Editing a nanobody against a Caulobacter DUF6950 protein

The target is a DUF6950 domain-containing protein from Caulobacter: MIHPLDLRVQVAEATRAAFEGHAFAWGHYDCVRLAAFAALGMGYAPRLLRGGFYRTALGARRAIRRTGFASLEAAIDDLGLPRLGWAYALPSDIVALPSGEDWPALGVVMDQNHVLAFSNVDGLCRIARPAPSDIKILWSAPPCLKQP

The starting nanobody, numbered sequentially along its chain: QVQLVESGGGLVQTGGSLRLSCAASGRTSSIHVMGWFRQAPGKEREFVSSIIVLINTTFYANSVKGRFTISRDNAKNTVYLQMNSLKAEDTAVYYCAADTGAGLLTEDEDAYDYWGQGTQVTVSS

Modelled complex:
Amino acid sequence: MIHPLDLRVQVAEATRAAFEGHAFAWGHYDCVRLAAFAALGMGYAPRLLRGGFYRTALGARRAIRRTGFASLEAAIDDLGLPRLGWAYALPSDIVALPSGEDWPALGVVMDQNHVLAFSNVDGLCRIARPAPSDIKILWSAPPCLKQP
Amino acid sequence: QVQLVESGGGLVQTGGSLRLSCAASGRTSSIHVMGWFRQAPGKEREFVSSIIVLINTTFYANSVKGRFTISRDNAKNTVYLQMNSLKAEDTAVYYCAADTGAGLLTEDEDAYDYWGQGTQVTVSS
Repeated sequence: MIHPLDLRVQVAEATRAAFEGHAFAWGHYDCVRLAAFAALGMGYAPRLLRGGFYRTALGARRAIRRTGFASLEAAIDDLGLPRLGWAYALPSDIVALPSGEDWPALGVVMDQNHVLAFSNVDGLCRIARPAPSDIKILWSAPPCLKQP
Repeated sequence: QVQLVESGGGLVQTGGSLRLSCAASGRTSSIHVMGWFRQAPGKEREFVSSIIVLINTTFYANSVKGRFTISRDNAKNTVYLQMNSLKAEDTAVYYCAADTGAGLLTEDEDAYDYWGQGTQVTVSS
């Protein structure tokens, strides 16, 4: 049996390997897929992914609406992940970050001070050190006890 | 940029076993999900099983749960489908597929951007 923190670290490292350095692309390398990858690694089954394919920002909004969720935040809440303060961040937790849009950006925690997220500057998925005030929501993602 | 080659198909009796292999080549580091689909004559292609490569999370169609097992050889970029307790209904062409775009719609064939040519599995009484 793998220790919960060891699983968190393994999934964070796998998420970094899968996404770091890739340019943002709707329906492929985007923040929904980034968060969903980490959630899947921790044993959750994101219903958010049931909205189907998209290749544009408008398509992404339609895909979320097709899932029945009122917001991206509601879709992440559906995983049953408790919301905690940033001080409790652990590897593979999911965070909501400012986006300049009406929907948040999503990131995945690498360690207490760093997240993996798509950069506003160049659109590349990068490890960043966010200011604590930029963390809008932290969803704690312990190893899931039930498998889909 | 990614090529997939299936092997291991053949003729087998009801209740028998087969192991399919899917060898990936090319830009294999870009593969996030590998999956198996099948198509019987006159039917639409259907999901069988898939695995998310880096985290080894597996998925199965209800019709094959408990009988089929997907696995991966990390060193060989090869995914296997062990098929046990085979039934006549399992007769189909089996296709390997890969998702390199991080679509993560593991059961939806439209999420997979590379496909093999298929291997025939025939289960006879």

All structures and binding outcomes here are computational predictions rather than measurements.

Round 1. Binder I55 rests against target F37, L40 and G41, while binder A111 grazes target F53. What are I to T at position 55 and A to S at position 111 likely to do to binding?

Prediction: Likely diminish it greatly, so the starting design remains the incumbent. The variant cannot be placed reliably on the target. Polar threonine may suit that hydrophobic patch poorly, but neither edit is tested alone.

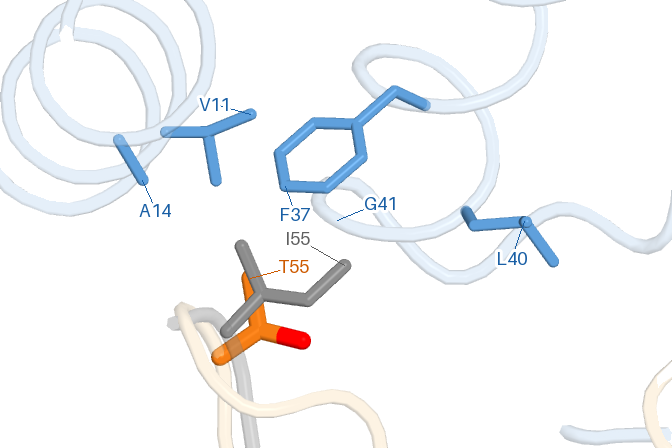
I to T at position 55, overlaid on the earlier pose near target F37, L40 and G41, with the old side chain gray, the new orange and target residues blue. Here and below, any dashes link polar atoms that lie close in one sampled model; the text counts only contacts that most of the models share.

Round 2. The backbone of binder G103 hydrogen-bonds to target R33. Say we make G to S at position 103: gain, loss, or no real change in binding?

Prediction: Gain, and this variant becomes the incumbent. Serine keeps the backbone bond and binder D108 now meets target F53, though some other contacts disappear. The contacts give no clear explanation; serine, being less flexible than glycine, may steady the CDR3 loop.

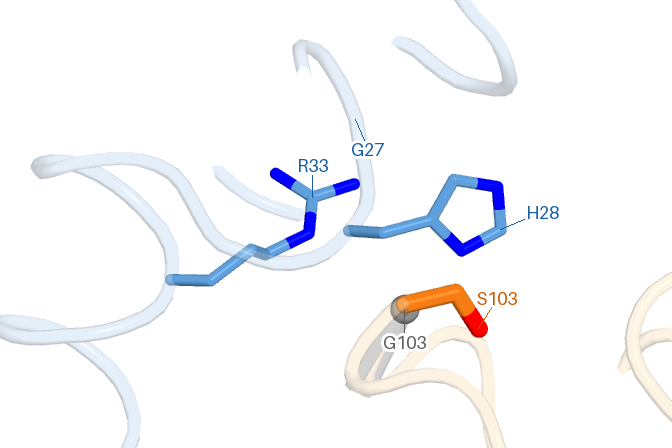
G to S at position 103, beside target G27, H28 and R33.

Round 3. Binder H32 touches target A18 and Y29, hydrogen-bonding to the latter, and binder L105 lies against target G52 and F53. Do H to Y at position 32 and L to D at position 105 weaken or strengthen the grip?

Prediction: They weaken it sharply and are dropped. Tyrosine keeps histidine's contacts and bonds to the backbone of target A18. Aspartate leaves target G52 but forms a salt bridge with target R33. These apparently favorable new bonds leave the loss unexplained.

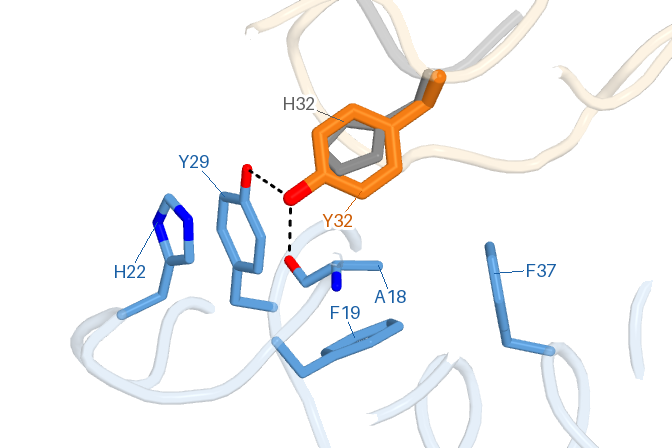
H to Y at position 32, near target A18, F19 and Y29.

Round 4. Binder L54, in CDR2, sits on A17 and A18 of a target helix. If we introduce L to F at position 54, what happens to binding?

Prediction: Binding decreases, so leucine stays. Phenylalanine touches both alanines and also reaches target F37. Its rigid ring may fit the helix surface less comfortably despite the extra contact.

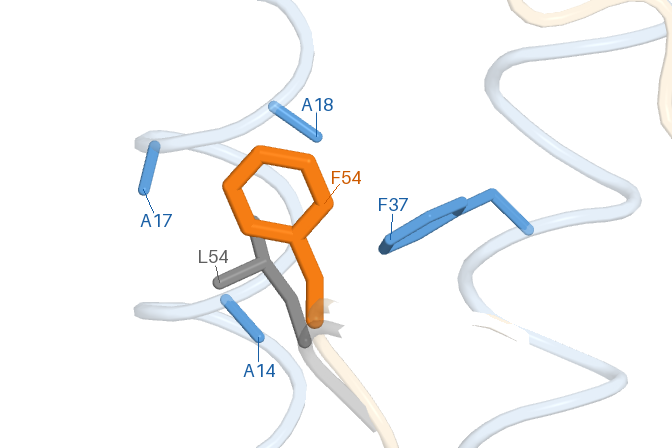
L to F at position 54, near target A17, A18 and F37.

Round 5. Binder L54 contacts target A17 and A18, and binder S103 bonds through its backbone to target R33. Claim: a variant with L to K at position 54 and S to G at position 103 binds about as well as the incumbent. True or false?

Prediction: False; it binds worse and is set aside. Lysine retains only target A18, glycine keeps the backbone bond, and binder L104 loses target A36 and L49. Undoing the helpful serine plausibly contributes, so lysine need not be responsible.

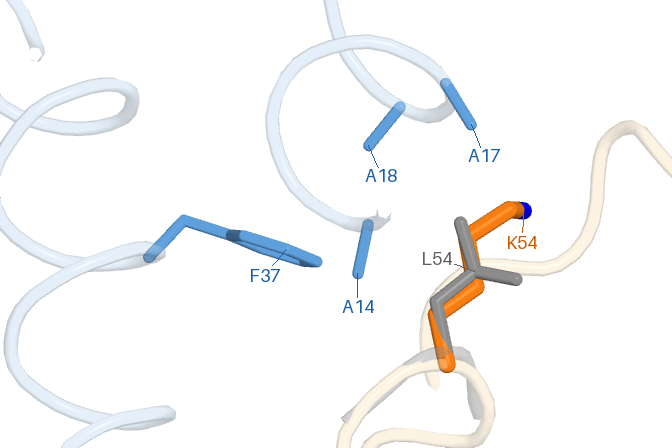
L to K at position 54, near target A14, A17 and A18.

Round 6. Binder D110 and A111, in CDR3, both touch target F53. What are D to W at position 110 and A to V at position 111 likely to do to binding?

Prediction: Likely nothing, and the incumbent stands. Tryptophan meets target F53, while valine finds no lasting partner. Binder D108 and H32 lose their packing against target F53 and Y29, respectively. Extra hydrophobic bulk seems to buy little here.

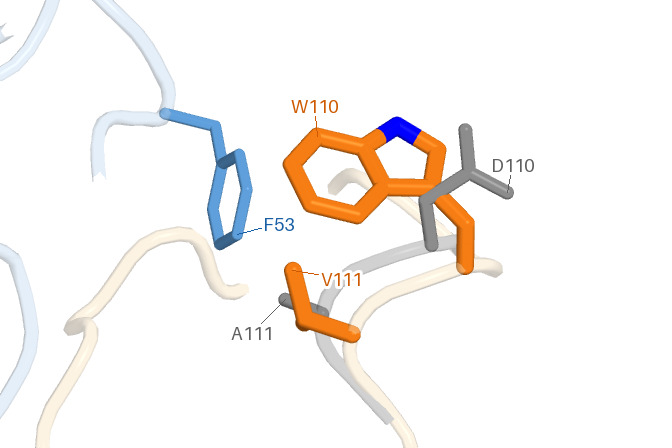
D to W at position 110 and A to V at position 111, with target F53.

Round 7. Binder I55 covers target F37, L40 and G41, and binder L104 nestles among target R33, A36, F37 and L49. Say we make I to D at position 55 and L to V at position 104: gain, loss, or no real change?

Prediction: A large loss, and neither edit is kept. No dependable binding arrangement emerges. Burying a charge against nonpolar residues is costly, and valine has less reach than leucine, so either edit could be responsible.

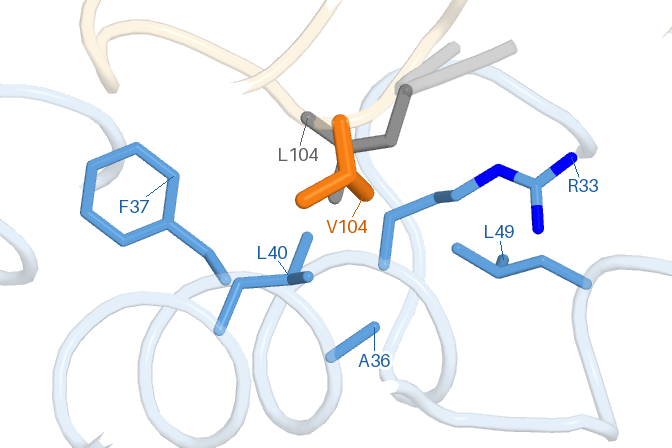
L to V at position 104, among target R33, A36, F37 and L49.

Round 8. Binder A102 leans on target Y29. Does A to Q at position 102 weaken or strengthen the grip?

Prediction: Neither; the grip is essentially unchanged, and alanine stays. Glutamine reaches target F19 as well as Y29, but binder H32 stops packing against target A18 and Y29. The two effects may cancel.

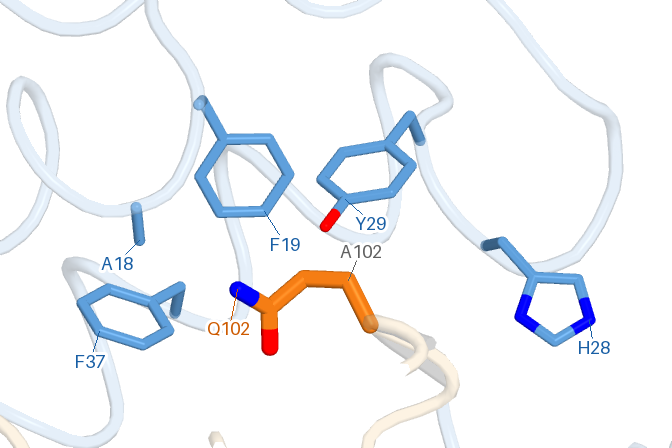
A to Q at position 102, near target F19 and Y29.

Round 9. Binder G101 only brushes target H28, and binder A102 contacts target Y29. If we introduce G to T at position 101 and A to F at position 102, what happens to binding?

Prediction: Binding increases, and both edits enter the incumbent. Threonine's backbone hydrogen-bonds to target H28, while phenylalanine spreads over target A18, F19, Y29 and F37. Binder F59 gains target L40, although binder H32 and L104 give up some packing. Either the bond or the ring could explain the improvement.

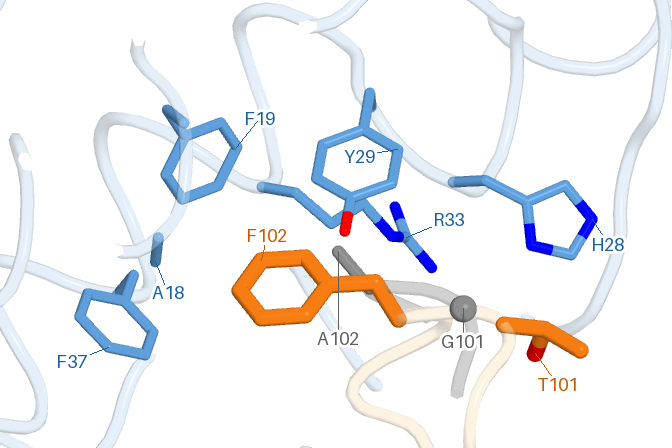
G to T at position 101 and A to F at position 102, near target F19, H28 and Y29.

Round 10. Binder I55 touches target F37, L40 and G41, and binder F102 spans target A18, F19, Y29 and F37. Claim: I to L at position 55 with F to A at position 102 leaves binding about equal. True or false?

Prediction: False; the variant binds better and takes over as incumbent. Leucine keeps isoleucine's partners and adds target V11. Alanine touches only target Y29, but binder H32 settles back onto target A18 and Y29, and binder T101 packs against target H28. Leucine's shape may fit better, or removing the ring may free its neighbors.

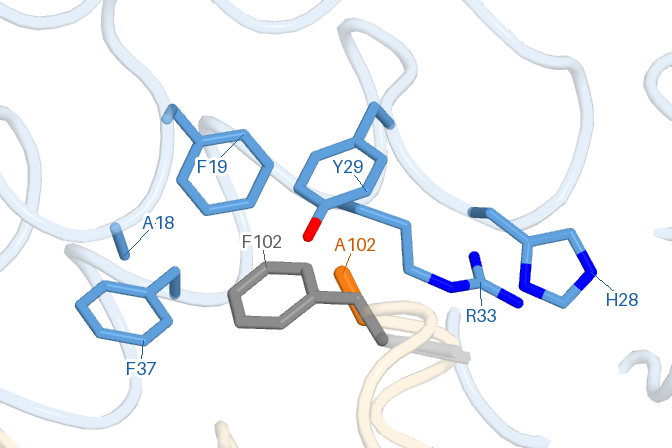
F to A at position 102, near target A18, F19, Y29 and F37.

Round 11. Binder H32 contacts target A18 and hydrogen-bonds to target Y29, while binder L55 lies among target V11, F37, L40 and G41. What are H to I at position 32 and L to K at position 55 likely to do to binding?

Prediction: Likely diminish it, so both are discarded. Isoleucine touches target A18 and F37 but loses Y29. Lysine merely skims target Q10 and G41, and binder L54 shifts onto target F37 and G41. Losing the hydrogen bond, the hydrophobic fit, or both probably accounts for the decline.

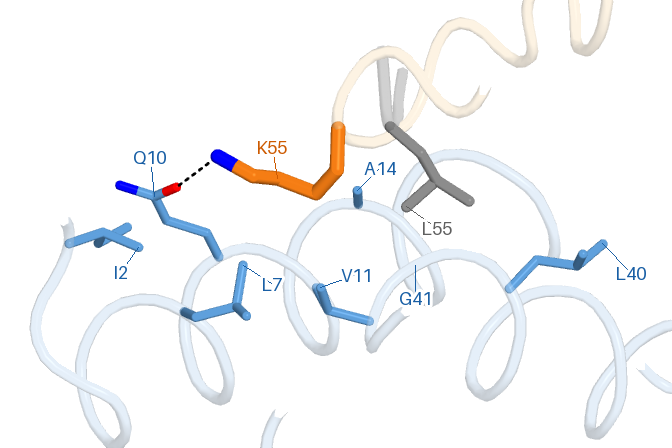
L to K at position 55, near target Q10, V11, L40 and G41.

Round 12. Binder T57 lightly touches target L40 and G41, and binder L105 rests on target G52 and F53. Say we make T to R at position 57 and L to D at position 105: gain, loss, or no real change?

Prediction: No real change, so the incumbent holds. Arginine bonds to the backbones of target L40 and Y44 and contacts G43. Aspartate hardly reaches target L49 and R50, and binder L104 and D108 lose packing. Gains in CDR2 may offset losses in CDR3.

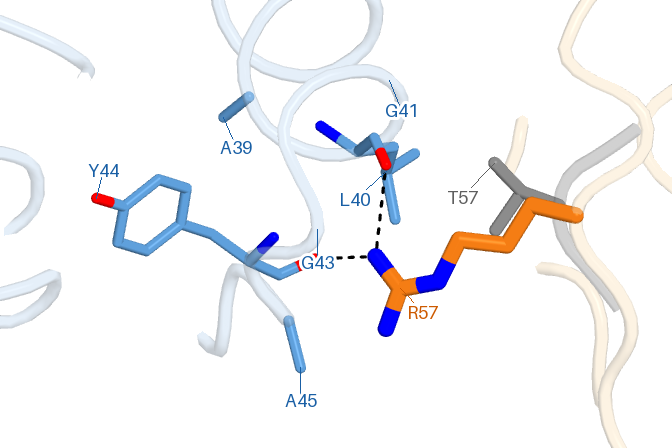
T to R at position 57, near target L40, G43 and Y44.

Round 13. Binder T101 packs against target H28 and hydrogen-bonds to it through both backbone and side chain. Does T to F at position 101 weaken or strengthen the grip?

Prediction: It weakens it, and threonine stays. Phenylalanine still touches target H28, and binder L105 gains target L49, but the hydrogen bonds to the histidine vanish, which is the likely cost.

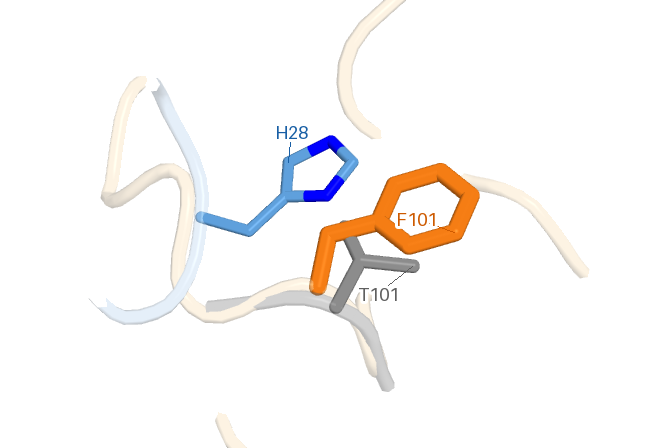
T to F at position 101, beside target H28.

Round 14. Binder S103 holds target R33 by a backbone hydrogen bond. If we introduce S to R at position 103, what happens to binding?

Prediction: Binding stays put, and serine is retained. Arginine preserves that bond, adds one to target H28 and lies against target H28 and F53. Binder L105 picks up target L49, but binder L104 loses target A36 and L49, perhaps erasing the benefit.

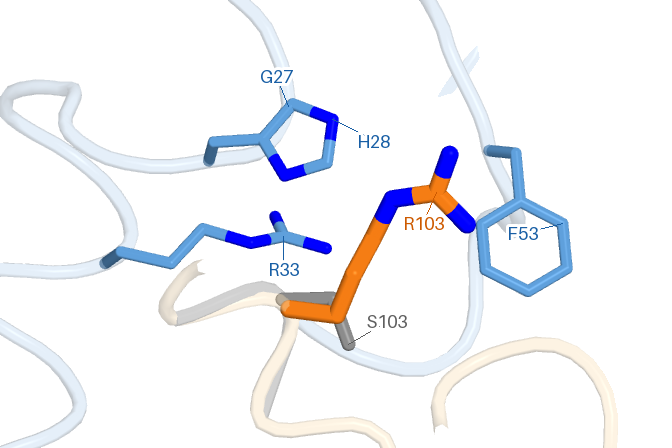
S to R at position 103, near target H28, R33 and F53.

Round 15. Binder L54 sits on target A17 and A18, and binder T101 packs against and bonds to target H28. Claim: L to K at position 54 with T to R at position 101 leaves binding about equal. True or false?

Prediction: True, about equal, so the incumbent remains. Lysine touches both alanines, presumably through its hydrocarbon stem. Arginine keeps the backbone bond and packing with target H28, suggesting that threonine's side-chain bond is dispensable.

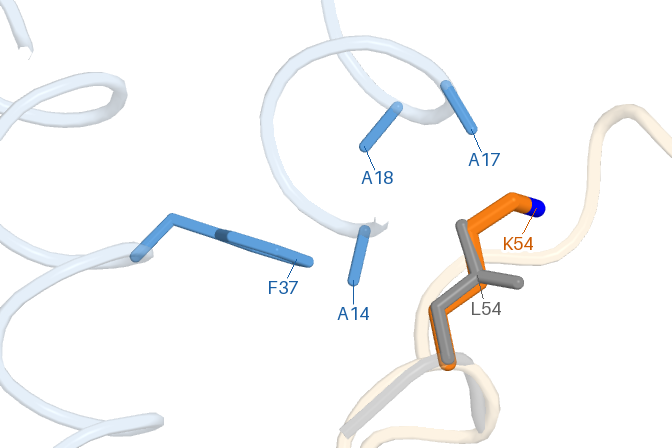
L to K at position 54, with target A17, A18 and F37.

Round 16. Again binder L54 contacts target A17 and A18, and binder T101 engages target H28. What are L to K at position 54 and T to G at position 101 likely to do to binding?

Prediction: Likely diminish it, and neither is adopted. Lysine still meets both alanines, but glycine keeps only the backbone bond to target H28. This variant differs from the previous one only at position 101, which suggests that side-chain packing on the histidine matters.

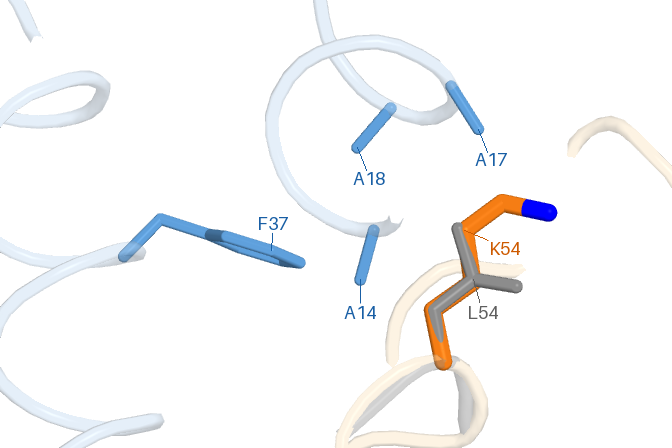
L to K at position 54, alongside target A14, A17 and A18.

Round 17. Binder I52 contacts target F37 and L40, and binder A102 touches target Y29. Say we make I to V at position 52 and A to N at position 102: gain, loss, or no real change?

Prediction: No real change, and the incumbent is kept. Valine only grazes target F37, while asparagine stays on target Y29 and bonds to the backbone of H28. That bond may compensate for reduced packing at binder positions 32, 52, 101 and 104.

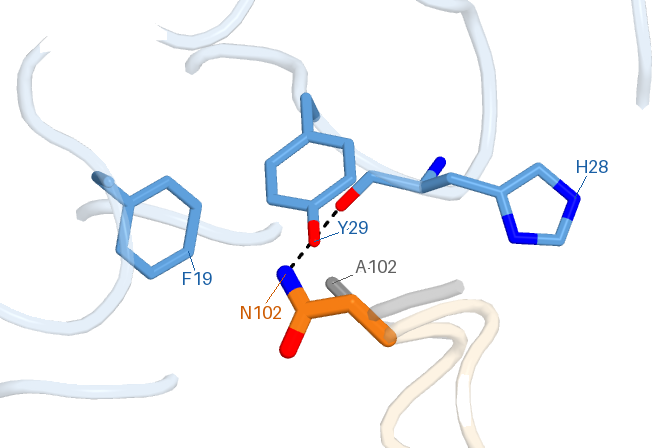
A to N at position 102, near target F19, H28 and Y29.

The best design overall comes from round 10 and is predicted to bind far better than the start. It carries I to L at position 55, G to T at position 101 and G to S at position 103.

Its sequence: QVQLVESGGGLVQTGGSLRLSCAASGRTSSIHVMGWFRQAPGKEREFVSSIIVLLNTTFYANSVKGRFTISRDNAKNTVYLQMNSLKAEDTAVYYCAADTTASLLTEDEDAYDYWGQGTQVTVSS

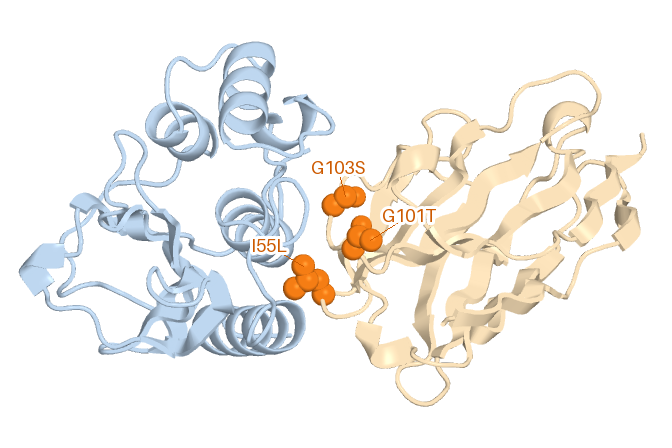
The final complex, with the target pale blue, the binder pale orange and side chains that differ from the start as orange spheres.

What does this target want from a binder? The predictions favor medium-sized hydrophobic side chains on its helices: binder L55 against target V11, F37, L40 and G41, and binder L104 against target R33, A36, F37 and L49, supported by binder I52, L54 and F59.

On the target's loops, they favor a residue at binder position 101 that both packs against and backbone-bonds to target H28, as threonine or arginine does. Binder H32 and a small A102 suit target Y29, and serine or arginine serves at binder position 103, whose backbone bonds to target R33. Binder L105, D108, D110 and A111 surround target F53, where the fit appears more forgiving.

The predictions argue against phenylalanine at binder positions 54 and 101, and glycine at 101 and 103. Polar or charged residues at 55, valine at 104 and replacements for H32 also look risky, though that evidence comes only from paired edits. Added contacts often bring no predicted gain when neighboring residues lose theirs.